Mutations in a minibinder against a Lactobacillus methyltransferase

The binder covers an exposed strand edge, a largely hydrophobic helical face beside it and several neighbouring loops on the target, a SAM-dependent methyltransferase from Lactobacillus. All structures and effects on binding here are estimates from prediction, not measurements.

Target sequence: MTQFIEKISALAKEFADPELGRQVQEIKMIDECVSSQRMLLFAPDRLGISDDRFAELTWELPDSQIKDLRVLNNLLNNVRQYLSLEYGIWSLPNMETAQLFKNELGIETALEVMAGNAYWSKALSEAGIQVWATDSLEWSRSSKTGNKTIYAVENIQDKKEVMKYA

Starting binder, 65 residues: MRELLSEKKSYRLYFDPDDDSLELEIRSDFRSPLELRPKGGARRAEIIKDGDTARIKVFNARRRR

Predicted complex (target, then binder):
């Protein structure tokens, strides 16, 4: 478990709030799925603490705990940035949506342009959709996180292939 | 006016009788452009971002599942 996840977990324990506990468990599940290159089954719920809930949780608390909750909320709102920095992931696909594309919308082929780690391509492929994933040479060269491709990404020549499908 | 066909944890699916399209609201952001091609030809899907959700419209869709 990374220091980011450990900090969120520790701060959430201060408040004994079931919703914060749920968010911590969801973040841990997302981290486990992503780190093991497995797909989420469902879209994650929103993370963070609404202004109204923040006021409720901090009612009559000392300033030190209010500060801790503010830090926790900032971390919760930055989980996507954490995933980007830690794993090079820009999107969080899910199998429920990928299967909808196949089974209900009748999608048979898909193209992911400027795919990066091609994470949606992997989800679509697992649902039985024939998928092409391409990445620009510029995007590929600018990555500094040592991104691992979850699905094979075709080279720059494939910009011409994209035009065939337009 | 849109008819809600299905609501799941990850999406809402509607039918739009005005243009015989399926409209999908997805609880996920798309950072990479996706082109989705249904069986049966030159139909297309358009992705419409609306805050923290994405909407996809598929034309020449079925009225029901």
């Amino acid at each position: 478990m990374t220091q980011f996840i450990e900090k969120i977990s520790a701060l959430a324990k201060e408040f004994a709030d079931p919703e914060l506990g749920r968010q911590v468990q969801e973040i841990k599940m997302i981290d486990e799925c992503v780190s093991s290159q497995r797909m989420l089954l469902f879209a994650p719920d929103r993370l963070g603490i609404s202004d109204d809930r923040f006021a409720e949780l901090t009612w009559e608390l000392p300033d030190s705990q209010i500060k801790d909750l503010r830090v926790l909320n900032n971390l919760l709102n930055n989980v996507r940035q954490y995933l980007s920095l830690e794993y090079g992931i820009w999107s969080l696909p899910n199998m429920e949506t990928a299967q909808l594309f196949k089974n209900e919308l009748g999608i048979e082929t898909a193209l992911e342009v400027m795919a990066g780690n091609a994470y949606w391509s992997k989800a679509l492929s697992e649902a039985g959709i024939q998928v092409w994933a391409t990445d620009s040479l510029e995007w590929s060269r600018s990555s500094k996180t040592g991104n691992k491709t979850i699905y094979a990404v075709e080279n720059i020549q494939d910009k011409k292939e994209v035009m065939k499908y337009a | 006016m849109r008819e809600l066909l299905s609501e799941k944890k990850s999406y809402r699916l509607y039918f739009d009788p005005d243009d015989d399209s399926l409209e999908l609201e997805i609880r996920s952001d798309f950072r990479s452009p996706l082109e989705l091609r249904p069986k049966g030809g030159a139909r297309r899907a358009e992705i419409i971002k609306d805050g923290d959700t994405a909407r996809i419209k598929v034309f020449n869709a079925r009225r029901r599942r």

Binder residues 33–39 run along target residues 106–113, pairing backbone to backbone, while the binder's sheet lies against target L100, F101 and L105. Each step mutates the reference, meaning the best binder so far, and is compared with it.

Step 1. Y11Q/F30L/R37D is predicted to weaken binding greatly. In the reference, Y11 rests on target E96 and L100, F30 lies against target W120, and R37 makes backbone hydrogen bonds to target E108 and T109. The variant has no reliable pose. Losing aromatic surface or placing an acid near target E108 could each hurt, but the effects cannot be separated.

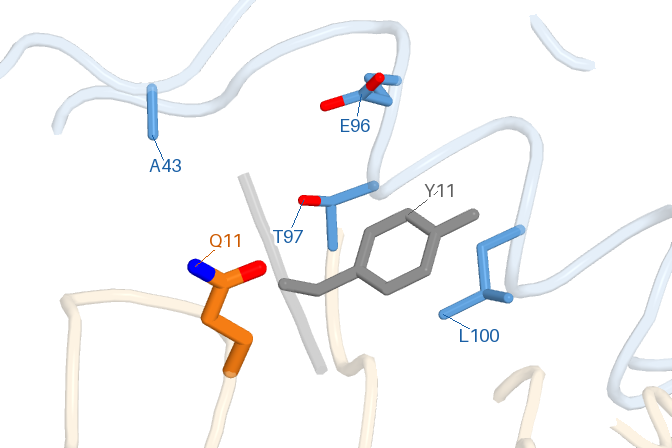
Y11Q overlaid on the reference pose near target E96 and L100, with the old side chain gray, the new one orange and target residues blue. In every panel, a dashed line is a polar contact in that particular model; the description keeps to bonds found in a majority of the models.

Step 2. Y11L/L34Y/V58I leaves predicted affinity about the same. L11 keeps the tyrosine's contacts, and I58 sits more firmly on target L105. On the pairing strand, Y34 retains target E112 and W120, reaches L124 and hydrogen-bonds to N117 and S121. However, binder R31 and S32 lose hydrogen bonds to target S91 and M114, so gains and losses may cancel. The mutations are not kept.

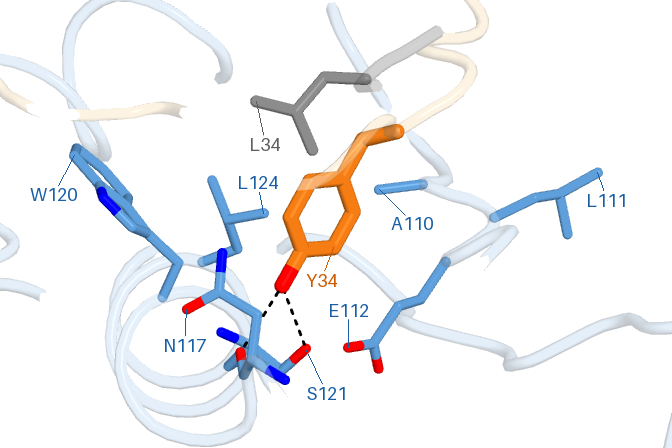
L34Y among target E112, N117, W120, S121 and L124.

Step 3. With K57R, computed binding is essentially unchanged. Neither side chain at this strand position touches the target consistently, and the swap preserves the charge. The reference stays.

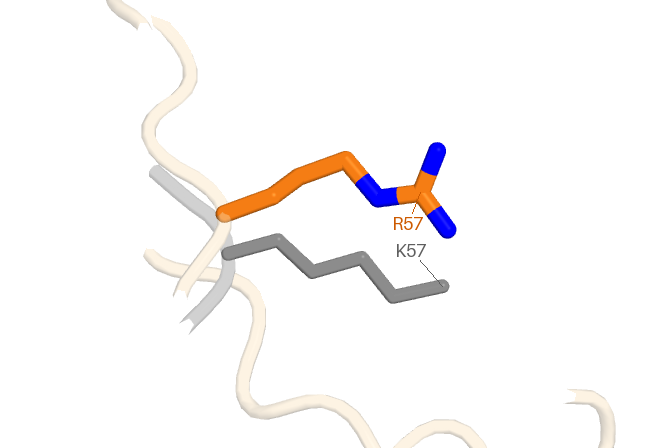
K57R, with no target residue near enough to draw.

Step 4. For L24T/F30R/D52S, predicted affinity falls sharply, and no dependable pose emerges. L24 normally projects from the sheet onto target L100 and F101, while loop residue D52 only grazes target R46. A smaller, polar threonine at 24 and a charge replacing F30 beside target W120 plausibly strip away hydrophobic packing, though neither is tested alone.

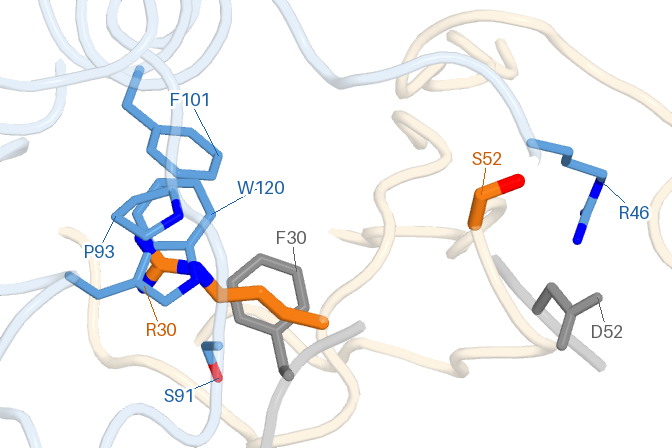
F30R and D52S overlaid on the reference pose, with target R46, F101 and W120.

Step 5. The predicted effect of R27Y/E35V/D52N is positive, and this becomes the reference. Y27 gives up the arginine's salt bridge to target D45, and N52 has no stable contact. V35 preserves the backbone pairing with target L111, while binder L24 and I56 gain contact with target L105. Valine favors strands and may steady the paired edge, but the gain belongs to the combination.

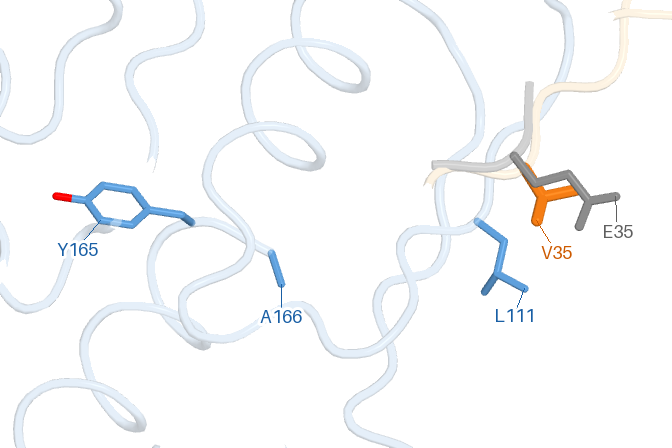
E35V beside target L111, Y165 and A166.

Step 6. S10E/Y11I/F30L sends computed binding far down, leaving no trustworthy pose. Loop residue S10 had touched target A43 and hydrogen-bonded to E96, so a glutamate there may be repelled by that acid. The aromatic rings at 11 and 30 also go. F30L recurs from step 1, which makes it suspect without isolating it.

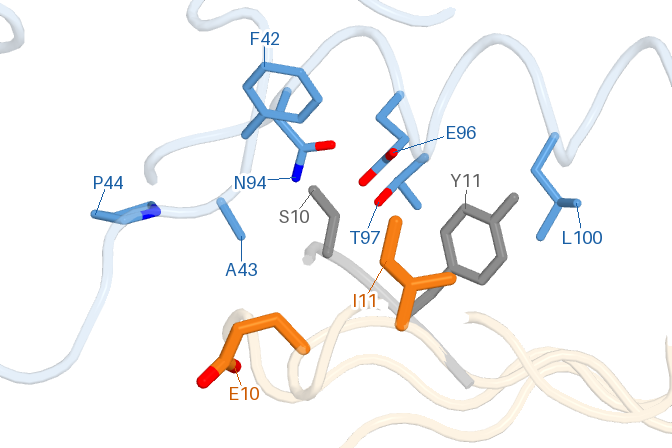
S10E and Y11I overlaid on the reference pose near target A43, N94, E96 and L100.

Step 7. Predicted binding is much weaker with D29W/S32N/I56N, and the binder cannot be placed with confidence. In the reference loop, D29 forms a salt bridge with target R80 and S32 hydrogen-bonds to the target M114 backbone. In the sheet, I56 covers target F101 and L105. Losing the charge pair, crowding the loop or making the hydrophobic face polar could each contribute.

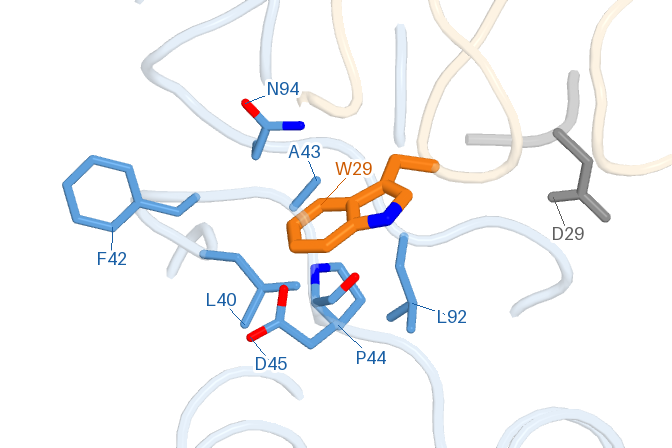
D29W overlaid on the reference pose near target F42, D45, L92 and N94.

Step 8. N52D is predicted to strengthen binding, and it is carried forward. This restores the starting aspartate, suggesting that the gain in step 5 came from the other mutations. Neither residue at 52 holds a steady contact here, although binder Y27 now leans on target R46. Attraction between the aspartate and that arginine is a possible explanation.

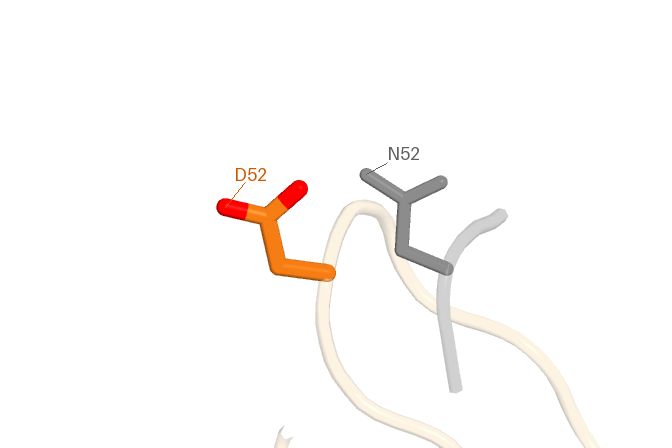
N52D, with no target residue within drawing range.

Step 9. Predicted affinity falls with D18E, which is discarded. This loop position has no lasting target contact in either form. Elsewhere, binder K9 moves from target D45 to F42, and binder S10 adds hydrogen bonds to target N94 and E96. These contacts do not explain the decline.

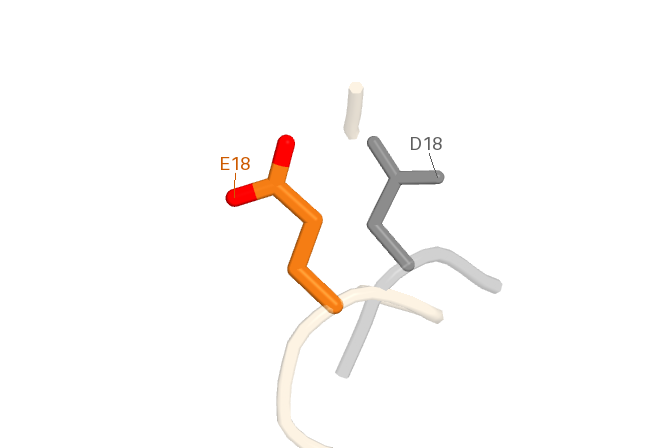
D18E, shown without nearby target residues.

Step 10. L13A has a roughly neutral predicted effect and is not kept. Shortening this strand residue removes its contact with target E104, and the pose shifts. Binder L24 leaves target F101, while binder K8 and K9 engage target E96. The leucine's contact seems dispensable, perhaps because the new ones compensate.

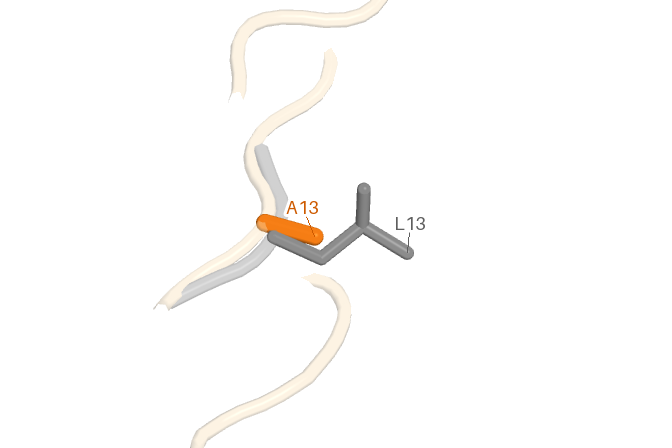
L13A with the old binder overlaid on the new pose and no target residue in range.

Step 11. Computed binding goes up with S10N, giving a new reference. Asparagine keeps the hydrogen bond to target E96 but drops serine's contact with target A43, and binder K9 loses its packing against target D45. The neutral amide may meet the carboxylate at a better distance or angle, though the contacts alone do not account for the gain.

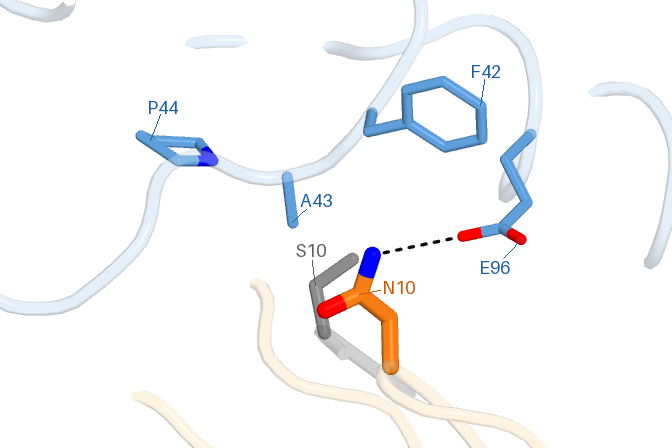
S10N near target F42, A43, P44 and E96.

Step 12. R64K makes no appreciable difference to predicted binding. The arginine, in the binder's tail, only brushes target L105, and lysine makes no persistent contact. Little is at stake in this swap, and R64 stays.

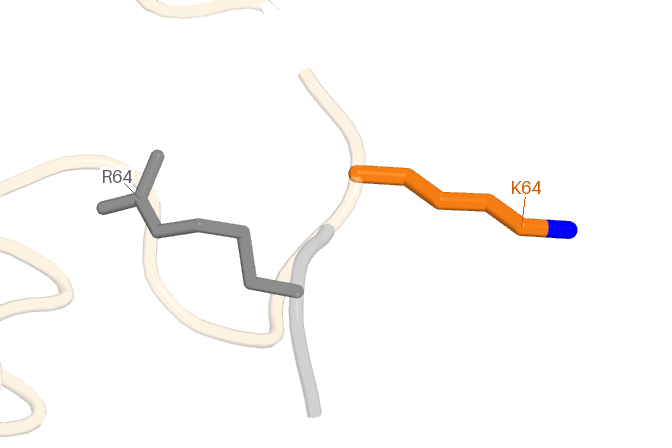
R64K with the old binder overlaid on the new pose and no target residue close by.

Step 13. Predicted affinity holds level with R31H. Loop residue R31 lies against target W90 and S91, but also brings positive charge close to target R80. Histidine keeps the hydrogen bond to the target W90 backbone while shedding both the packing and the like-charge approach, possibly an even trade. The reference is unchanged.

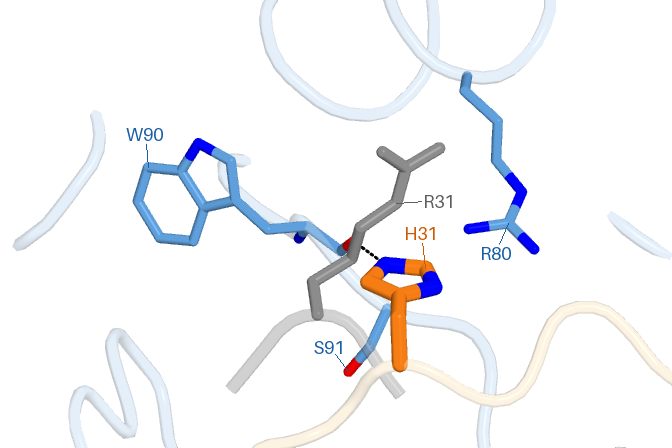
R31H beside target R80, W90 and S91, with the old binder overlaid on the new pose.

Step 14. R31L leaves computed binding about where it was. Leucine abandons target W90 and S91 for W120. Binder F30 moves from target F101 and W120 to P44, and binder S32 loses its hydrogen bond to target M114. The loop appears to exchange one hydrophobic arrangement for another, and the mutation is set aside.

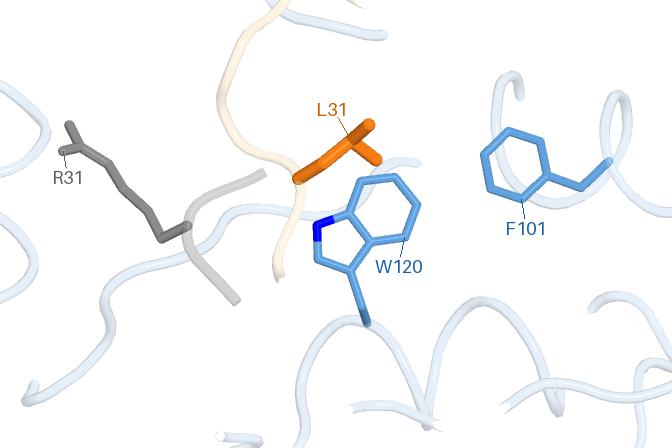
R31L near target F101 and W120, with the old binder overlaid on the new pose.

Step 15. The predicted effect of L22Q is negative, so it is dropped. This strand leucine only lightly touches target E104 and L105, whereas glutamine hydrogen-bonds to the E104 backbone. Meanwhile, binder N10 trades its bond with target E96 for one to the A43 backbone, and binder K9 nears the like-charged target R22. These shifts, or added polarity beside the hydrophobic face, may outweigh the new bonds.

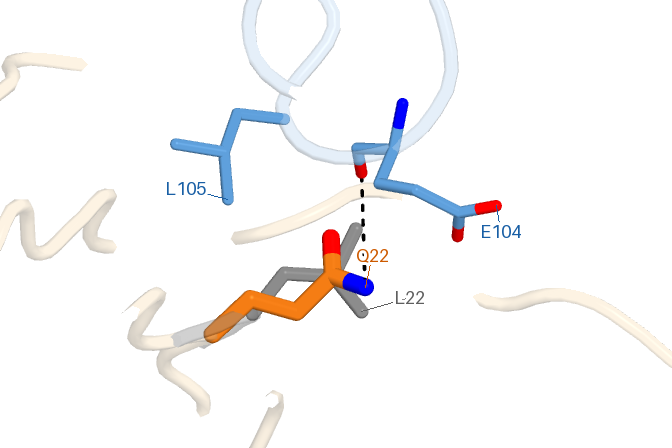
L22Q beside target E104 and L105.

Step 16. Y11R is predicted to weaken binding and is not retained. Arginine still touches target L100 and forms a salt bridge with target E96. However, binder N10 loses its hydrogen bond to that glutamate, and binder K9 approaches target R22. The arginine may compete with N10 for E96, which would also fit the tolerance of uncharged leucine in step 2.

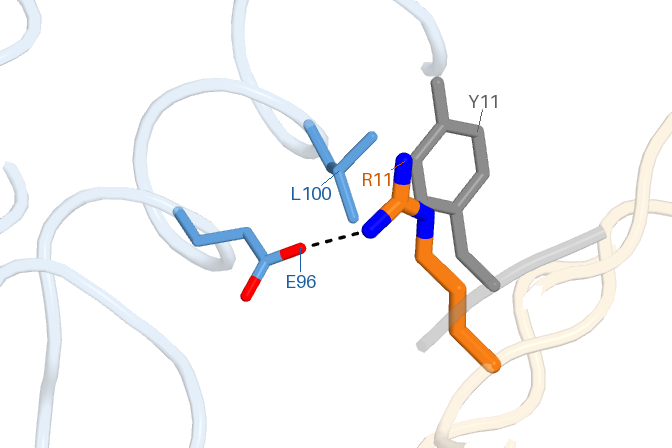
Y11R against target E96 and L100.

Step 17. With L24Y/R31N/V58L, predicted binding is far weaker, and the binder adopts a different pose. Y24 keeps target L105 but loses L100 and F101. N31 only skims target R80, and L58 leaves target L105 for a glancing contact with I107. Since position 31 tolerates other substitutions, the larger side chains at 24 and 58 are likelier causes, perhaps by crowding the helical face.

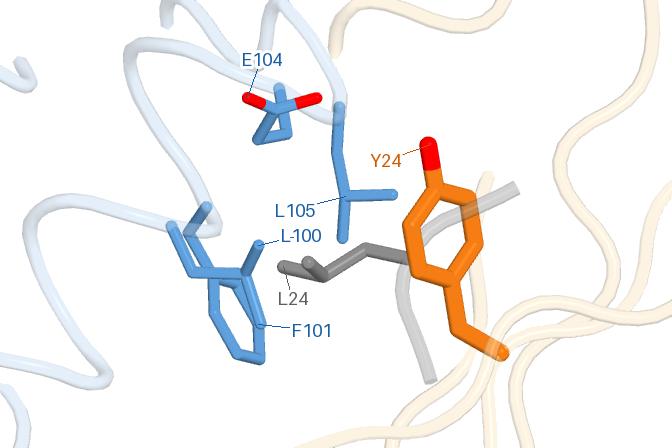
L24Y near target L100, F101, E104 and L105.

Step 18. V35I produces no clear change in predicted affinity. Isoleucine preserves both backbone pairing and side-chain contact with target L111, and extends to target Y165. Both branched side chains appear to suit this strand, and valine stays.

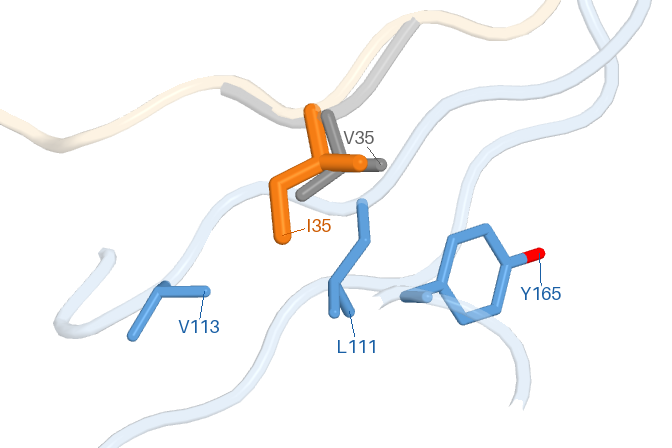
V35I beside target L111, V113 and Y165.

The best design overall comes from step 11 and carries S10N/R27Y/E35V relative to the start. Its predicted binding is far stronger, with a confidently modelled interface in which binder K9 and D52 form salt bridges with target D45 and R46.

Final binder: MRELLSEKKNYRLYFDPDDDSLELEIYSDFRSPLVLRPKGGARRAEIIKDGDTARIKVFNARRRR

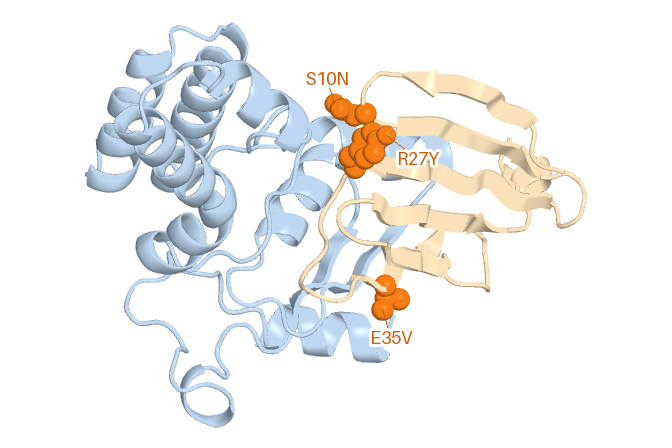
The final complex, with the target pale blue, the binder pale orange and side chains that differ from the start as orange spheres.

For this target, the predictions favor a strand paired with target residues 106–113, with valine or isoleucine at binder position 35. Beside it, they favor aliphatic side chains at binder 24, 36, 56 and 58 over target L100, F101, L105 and I107, and hydrophobic ones at 30 and 34 against target W120. Much of the support for this packing comes from contacts and combined mutations.

Around the edge, they favor asparagine at binder 10 for target E96, an uncharged, hydrophobic residue at 11, and aspartate at 52 near target R46. The D29 salt bridge to target R80 persists in the best model. Binder positions 13, 31, 57 and 64 tolerate the single substitutions tried. The predictions argue against glutamate at 18, glutamine at 22, arginine at 11 and, less certainly, polar or bulky replacements on the hydrophobic face. A new hydrogen bond or salt bridge is no assurance of stronger predicted binding when it displaces an existing one.